Researcher: The target is aspartate 1-decarboxylase: MQRTLLGGKIHRATVTQADLHYVGSITIDKTLMDAADLVEGEQVQVVDIDNGARLVTYAIEGPAGSGVIGINGAAARLISVGDLVIIMSFKQVDEAERADYVPCVAHVNERNELVEIGSDPSQPVPGSEDQISSKVLVH

The starting nanobody, numbered sequentially like the target, is: QVQLQESGGGLVQPGGSLRLSCAASGSISSKYFVGWYRQAPGKQREPVAISLSDGRIIYAEPVKGRFTISRDNAQNKVYLQMNSLKPEDTAVYYCWLLERKTNESSWGQGTQVTVSS

Folding the sequences together gives this model.
């Protein structure tokens, strides 16, 4: 039996370009793709934090270290430059492997520079006081 | 929790080389991401080189081709070979380890690297 589990996540990246006239896809800085275990052509889900839009598309490699997060095609009507997004991939994992499986989570700053890699998708961005873990709050 | 201690920092001229070493107090294994971060004065701490548990290595773009991360699991050590050093490489360098299953990070105390004429 296989389960669909979170594979990779780029958390709170800033959209740097949005162009309705390009072929539908999302262009992602190669360094961020590597950190989140994404490959070119991989299906990803994109959630816009600023407006709640959710879409499914595929990833295209952008120049490594560029910070590019480009929303291409019809999705540009939903997602604007400057919006914060969460980019997620999902993997099919055999039940026998599930116990040792963990995702790759890339944390970025406001310039889409990689600041940390983690394995807990519920963890807030380091140094962000305006985000709370989706797990239990501890006082 | 694994304790980490860096060594090998210092003052070096532009174009020079340094090798940083990080000793871990416990076993490091393929279950860990290991790496090096750096923080320059007035800047955010940033990853420099990270060895993923599947063998992939991620380098920050400014250091590609100049820096090499390696690890010795038998001796519980992580290394950063830094060649062709530039003034902009001046920072405190931190050894870092992430236990993948718990998402618990361990940080060293940092070692200063200064690149200056």
């Amino acid at each position: 039996m296989q389960r669909t589990l979170l594979g990779g996540k780029i958390h709170r990246a800033t959209v740097t370009q949005a162009d309705l006239h390009y072929v539908g896809s999302i262009t992602i800085d190669k360094t961020l793709m590597d950190a989140a275990d994404l490959v070119e052509g991989e299906q990803v889900q994109v959630v816009d934090i600023d407006n709640g839009a959710r879409l499914v598309t595929y990833a295209i490699e952008g120049p490594a270290g560029s910070g590019v997060i480009g929303i291409n095609g019809a999705a540009a009507r939903l997602i604007s430059v400057g919006d914060l997004v969460i980019i997620m991939s999902f993997k099919q994992v055999d039940e026998a492997e599930r116990a040792d499986y963990v995702p790759c989570v890339a944390h970025v700053n406001e310039r889409n520079e990689l600041v940390e890699i983690g394995s807990d998708p519920s963890q807030p961005v380091p140094g962000s006081e305006d985000q709370i873990s989706s797990k239990v709050l501890v006082h | 929790q694994v304790q980490l201690q860096e060594s090998g920092g210092g003052l070096v001229q532009p174009g020079g080389s340094l090798r940083l070493s990080c000793a871990a107090s416990g076993s490091i294994s393929s279950k860990y991401f290991v790496g090096w971060y750096r923080q320059a004065p007035g800047k955010q701490r940033e990853p420099v080189a990270i060895s993923l548990s599947d063998g992939r290595i991620i380098y920050a773009e400014p250091v590609k081709g100049r820096f090499t991360i390696s690890r010795d699991n038998a001796q519980n050590k992580v290394y950063l070979q830094m060649n062709s050093l530039k003034p902009e490489d001046t920072a405190v360098y931190y050894c870092w380890l992430l236990e993948r299953k718990t998402n618990e990070s361990s940080w060293g105390q940092g070692t200063q690297v200064t690149v200056s004429s």

Modeller: All structures and binding effects here come from computation, not measurement.

Researcher: What does the first step, F33W with L98N in the binder, do?

Modeller: Predicted binding is much stronger, and this becomes the parent. In CDR1, F33 lies against the target's I117, while tryptophan also reaches C104, G118 and S119. In CDR3, L98 gives up its packing on target G118, and asparagine only grazes S119. The broader ring plausibly explains the gain, though neither mutation is isolated.

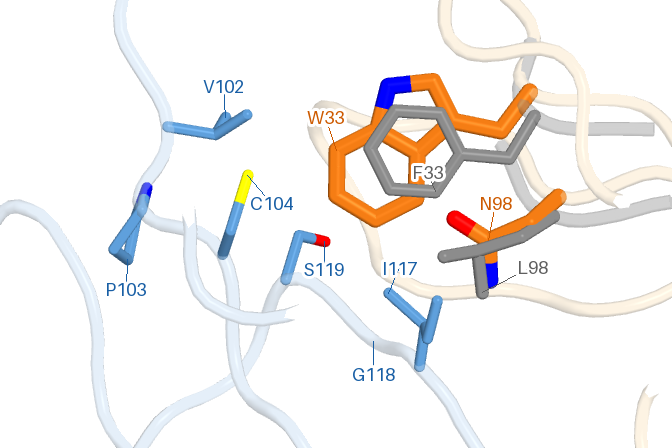
F33W and L98N near target C104, I117, G118 and S119, with old side chains gray, new ones orange and target residues blue. Only one of the repeated predictions is pictured each time, with dashes for its possible hydrogen bonds; the discussion ignores those that don't recur across predictions.

Researcher: And I50M with I58V, in CDR2?

Modeller: That pair makes predicted binding much weaker. In the parent, I50 rests on target I117, and I58 on the helical residues D34 and A35. The variant has no reliable placement, so whether the flexible methionine or the shorter valine matters more is unclear.

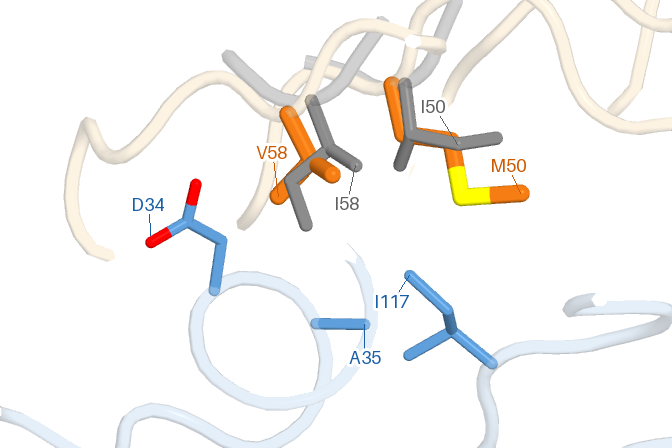
I50M and I58V near target D34, A35 and I117.

Researcher: What about R56I with N103K?

Modeller: Predicted binding is far weaker. R56, in CDR2, forms a salt bridge with target D37 and hydrogen-bonds to the D34 backbone; isoleucine can do neither. N103, in CDR3, fits against the target's G118–D120 stretch and hydrogen-bonds to S119 and Q123. The binder now sits differently, with lysine against D37 and C104 instead.

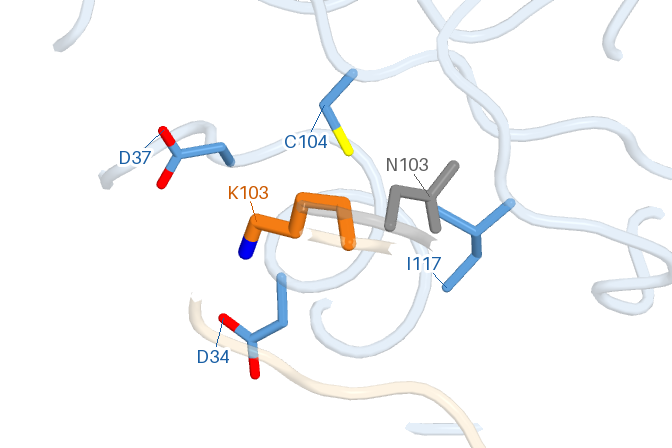
N103K near target D34, D37, C104 and I117, with the old binder laid onto the new pose.

Researcher: How does I58H with N103Q fare?

Modeller: It gives much weaker predicted binding, with no trustworthy pose. Histidine brings a polar ring to the packing site on target D34 and A35, and glutamine's extra carbon may misplace the amide that bonds to S119 and Q123. Either could be responsible.

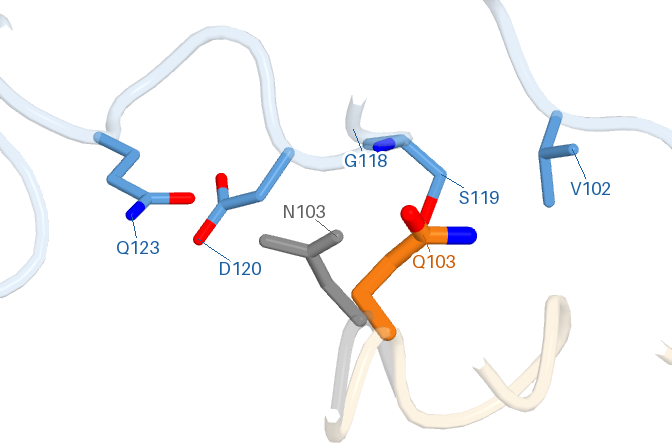
N103Q near target G118–D120 and Q123, with the variant laid onto the parent's pose.

Researcher: Next, R56Y with N103D?

Modeller: Binding is predicted to be much weaker. Tyrosine hydrogen-bonds to target D34 but cannot replace the salt bridge to D37. Aspartate keeps asparagine's packing and trades the Q123 bond for one to the D120 backbone, while sitting near D120's like charge. The salt bridge to target D100 also passes from binder R100 to K101. The lost arginine and the charge repulsion are both possible causes.

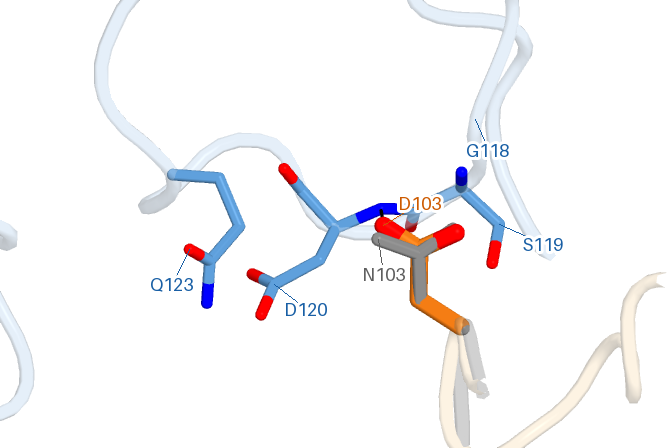
N103D near target G118–D120 and Q123.

Researcher: What happens with I50Y and E99D?

Modeller: Predicted binding weakens. Tyrosine still lies on target I117, adding bulk without new partners. In CDR3, E99 only brushes target S119, and aspartate makes no lasting contact. Binder K101 again takes over R100's salt bridge. These contacts offer no clear explanation.

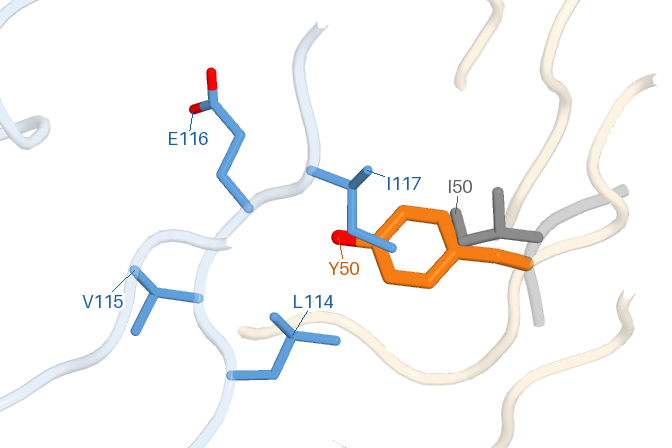
I50Y near target L114–I117.

Researcher: And I58Q with R100Y?

Modeller: The result is much weaker predicted binding. Glutamine replaces packing on target D34 and A35 with a hydrogen bond to the D34 backbone, which binder R56 loses. In CDR3, Y100 keeps the contact with target V102 and the backbone bond to S119, but loses arginine's bonds to D100. Binder K101 picks up the salt bridge while releasing the target's A99 backbone.

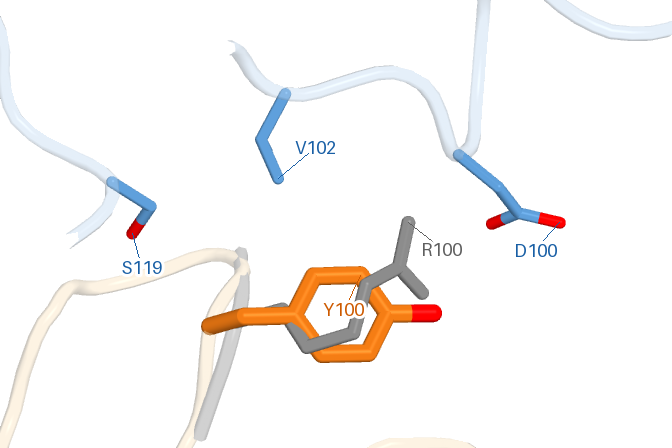
R100Y near target D100, V102 and S119.

Researcher: What about I50V with R100S?

Modeller: Predicted binding is essentially unchanged, so the parent stays. Valine still covers target I117. Serine loses the bonds to target D100 but keeps the V102 contact and the S119 bond, which uses the binder's main chain. Arginine's salt bridge therefore looks dispensable, suggesting that the previous step suffered from I58Q or tyrosine's bulk.

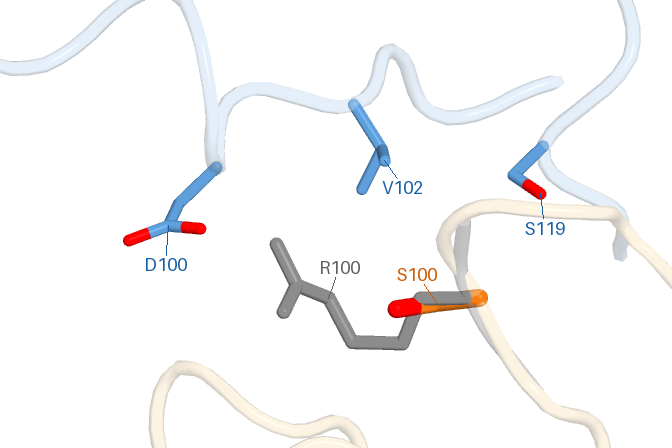
R100S near target D100, V102 and S119.

Researcher: How about Y59R with W96E?

Modeller: Predicted binding stays about level, and neither is kept. Y59 in CDR2 and W96 in CDR3 merely skim target T31 and I117, respectively, and their replacements make no persistent contact. Binder K101 stops packing on target D100. Such peripheral positions seem to tolerate even new charges.

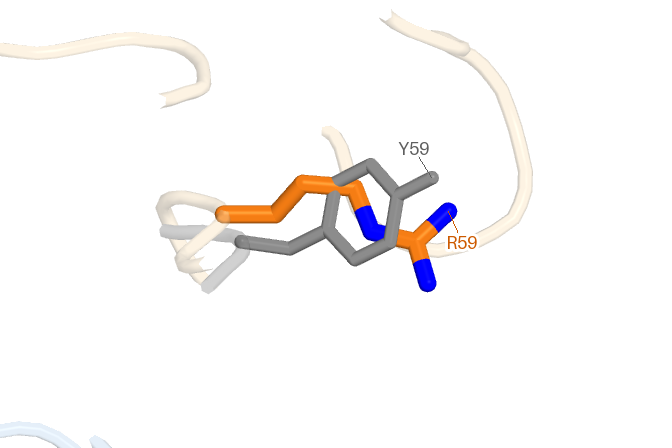
Y59R, with no target residue close enough to be drawn.

Researcher: And R56E with Y59W?

Modeller: Weaker binding is predicted, in a different pose. Glutamate gives up arginine's bonds to target D34 and D37 and just grazes A64, while W59 has no stable contact. A negative charge probably suits that acidic patch poorly, though the tryptophan may contribute.

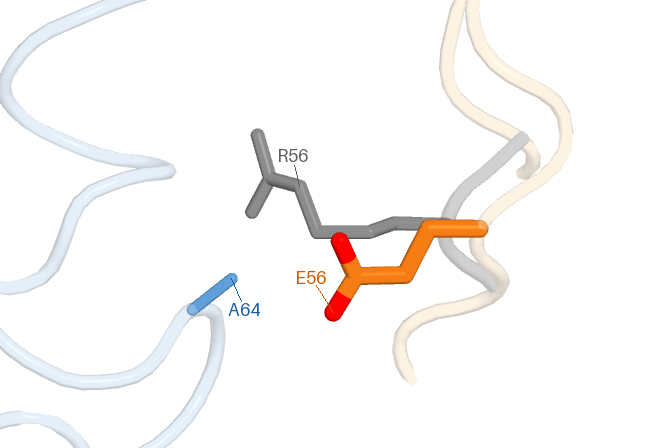
R56E near target A64, with the old binder laid onto the new pose.

Researcher: What does W33F with N103S do?

Modeller: Predicted binding becomes much weaker, and the binder's position is uncertain. Both side chains shrink, and both normally touch target G118 and S119, so the pair may loosen the hold on that segment from two positions at once.

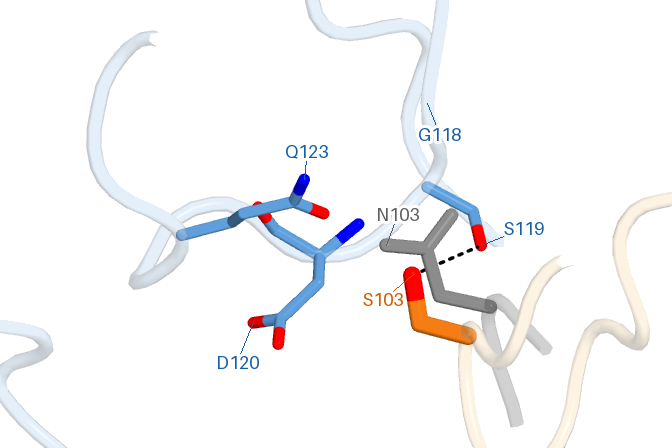
N103S near target G118–D120 and Q123.

Researcher: And K101Y with N103Y?

Modeller: Here too, predicted binding is far weaker, without a dependable pose. In the parent, CDR3's K101 hydrogen-bonds to the target's A99 backbone and lies against D100. Tyrosine removes a positive charge there, and at binder position 103 its ring may be too large for the fit against target G118–D120.

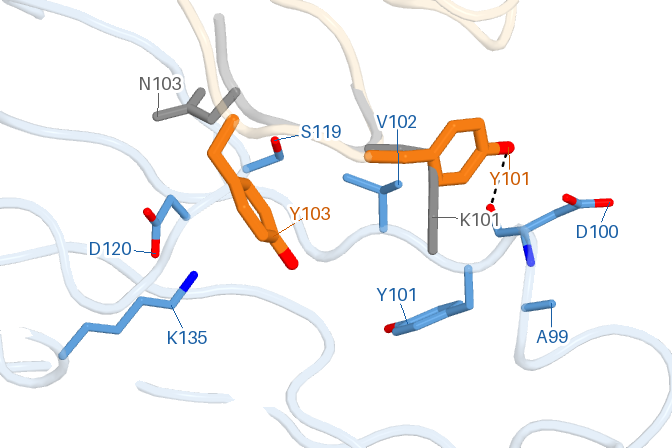
K101Y and N103Y near target A99, D100, S119 and D120.

Researcher: What about W33T with I58Y?

Modeller: They leave predicted binding much weaker, and the binder shifts. Threonine abandons tryptophan's broad patch for packing and a backbone hydrogen bond at target V115. Tyrosine leaves D34 and A35 for the target's T31, L114 and I117. The new contacts apparently cannot make up for the old ones.

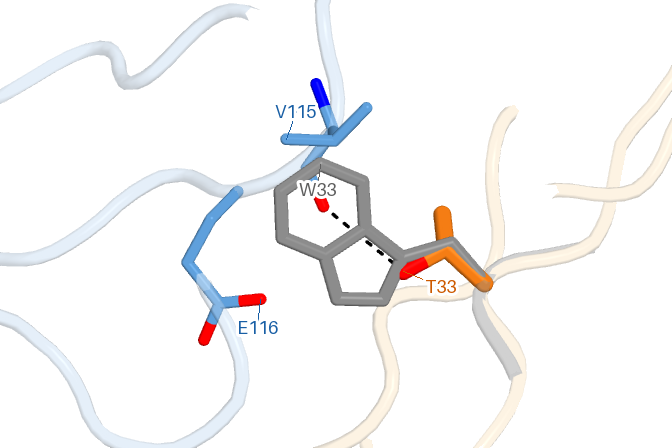
W33T near target V115 and E116, with the old binder laid onto the new pose.

Researcher: How does G55S with N103D turn out?

Modeller: Predicted binding is stronger, making this the new parent. Neither glycine nor serine at CDR2 position 55 steadily touches the target, but binder D54 no longer sits near the like charge of target D37. D103 again keeps its packing, loses the Q123 bond and hydrogen-bonds to the target's S119 and D120 backbone, despite D120's charge. Credit cannot be divided, but R56Y now looks the likelier cause of the earlier drop with N103D.

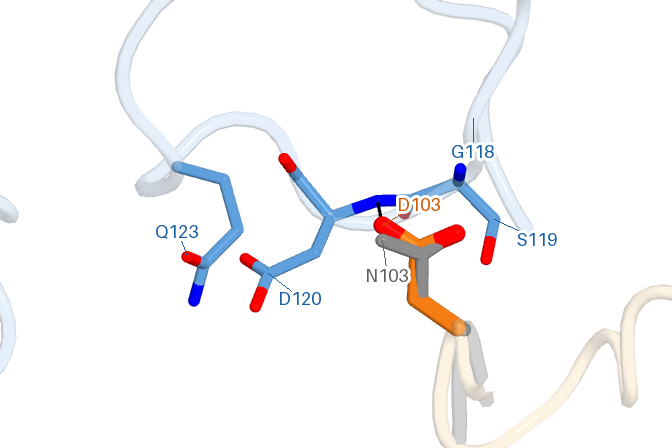
N103D near target G118–D120 and Q123.

Researcher: And W33F with D103S?

Modeller: Predicted binding is much weaker. Phenylalanine keeps target I117 and G118 but loses V102, C104 and S119, all covered by tryptophan in this parent. Serine loses the G118 packing and the D120 backbone bond, and removing the like charge does not compensate. Binder R100's salt bridge and Q44's packing on target V115 also disappear.

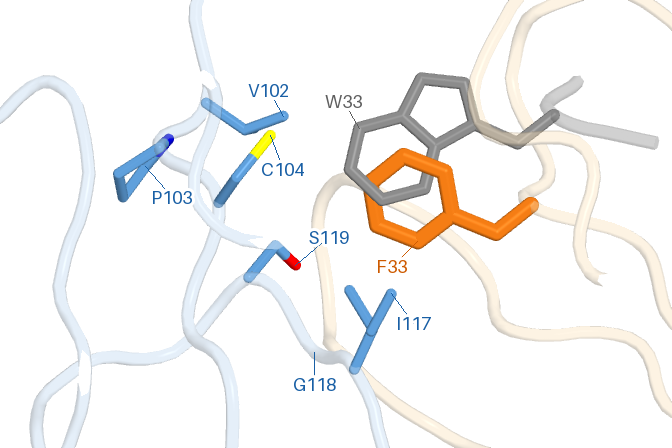
W33F near target V102, C104 and I117–S119.

Researcher: Which design is best overall?

Modeller: The one carrying F33W, G55S, L98N and N103D, with a confidently modelled interface and much stronger predicted binding than the start: QVQLQESGGGLVQPGGSLRLSCAASGSISSKYWVGWYRQAPGKQREPVAISLSDSRIIYAEPVKGRFTISRDNAQNKVYLQMNSLKPEDTAVYYCWLNERKTDESSWGQGTQVTVSS

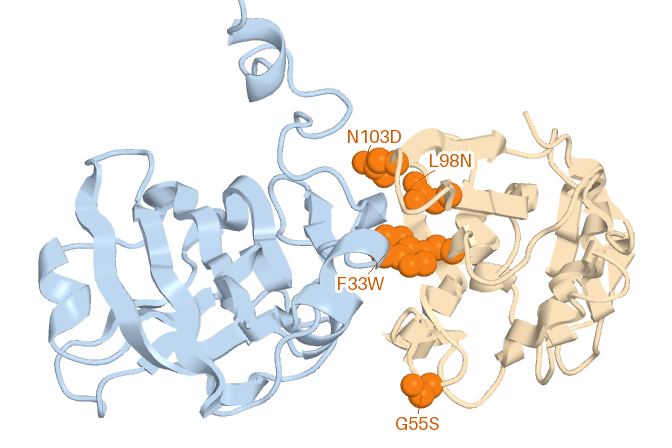
The final complex, with the target pale blue, the binder pale orange and side chains that differ from the start as orange spheres.

Researcher: What does this target want from a binder?

Modeller: With the caveat that mutations come in pairs, the predictions favor tryptophan at binder position 33, spanning target V102, C104 and I117–S119, and aspartate or asparagine at 103, against the S119–D120 backbone. They favor arginine at 56 facing target D37, isoleucine at 58 on D34 and A35, and isoleucine or valine at 50 on I117. Binder K101 and framework residues Q44, P47 and E61 add contacts, but their importance is unresolved. Positions 59 and 96 appear tolerant, and 100 accepts serine. The predictions argue against shrinking 33, losing the positive charge at 56, replacing I58, or putting a longer, bulkier or smaller side chain at 103.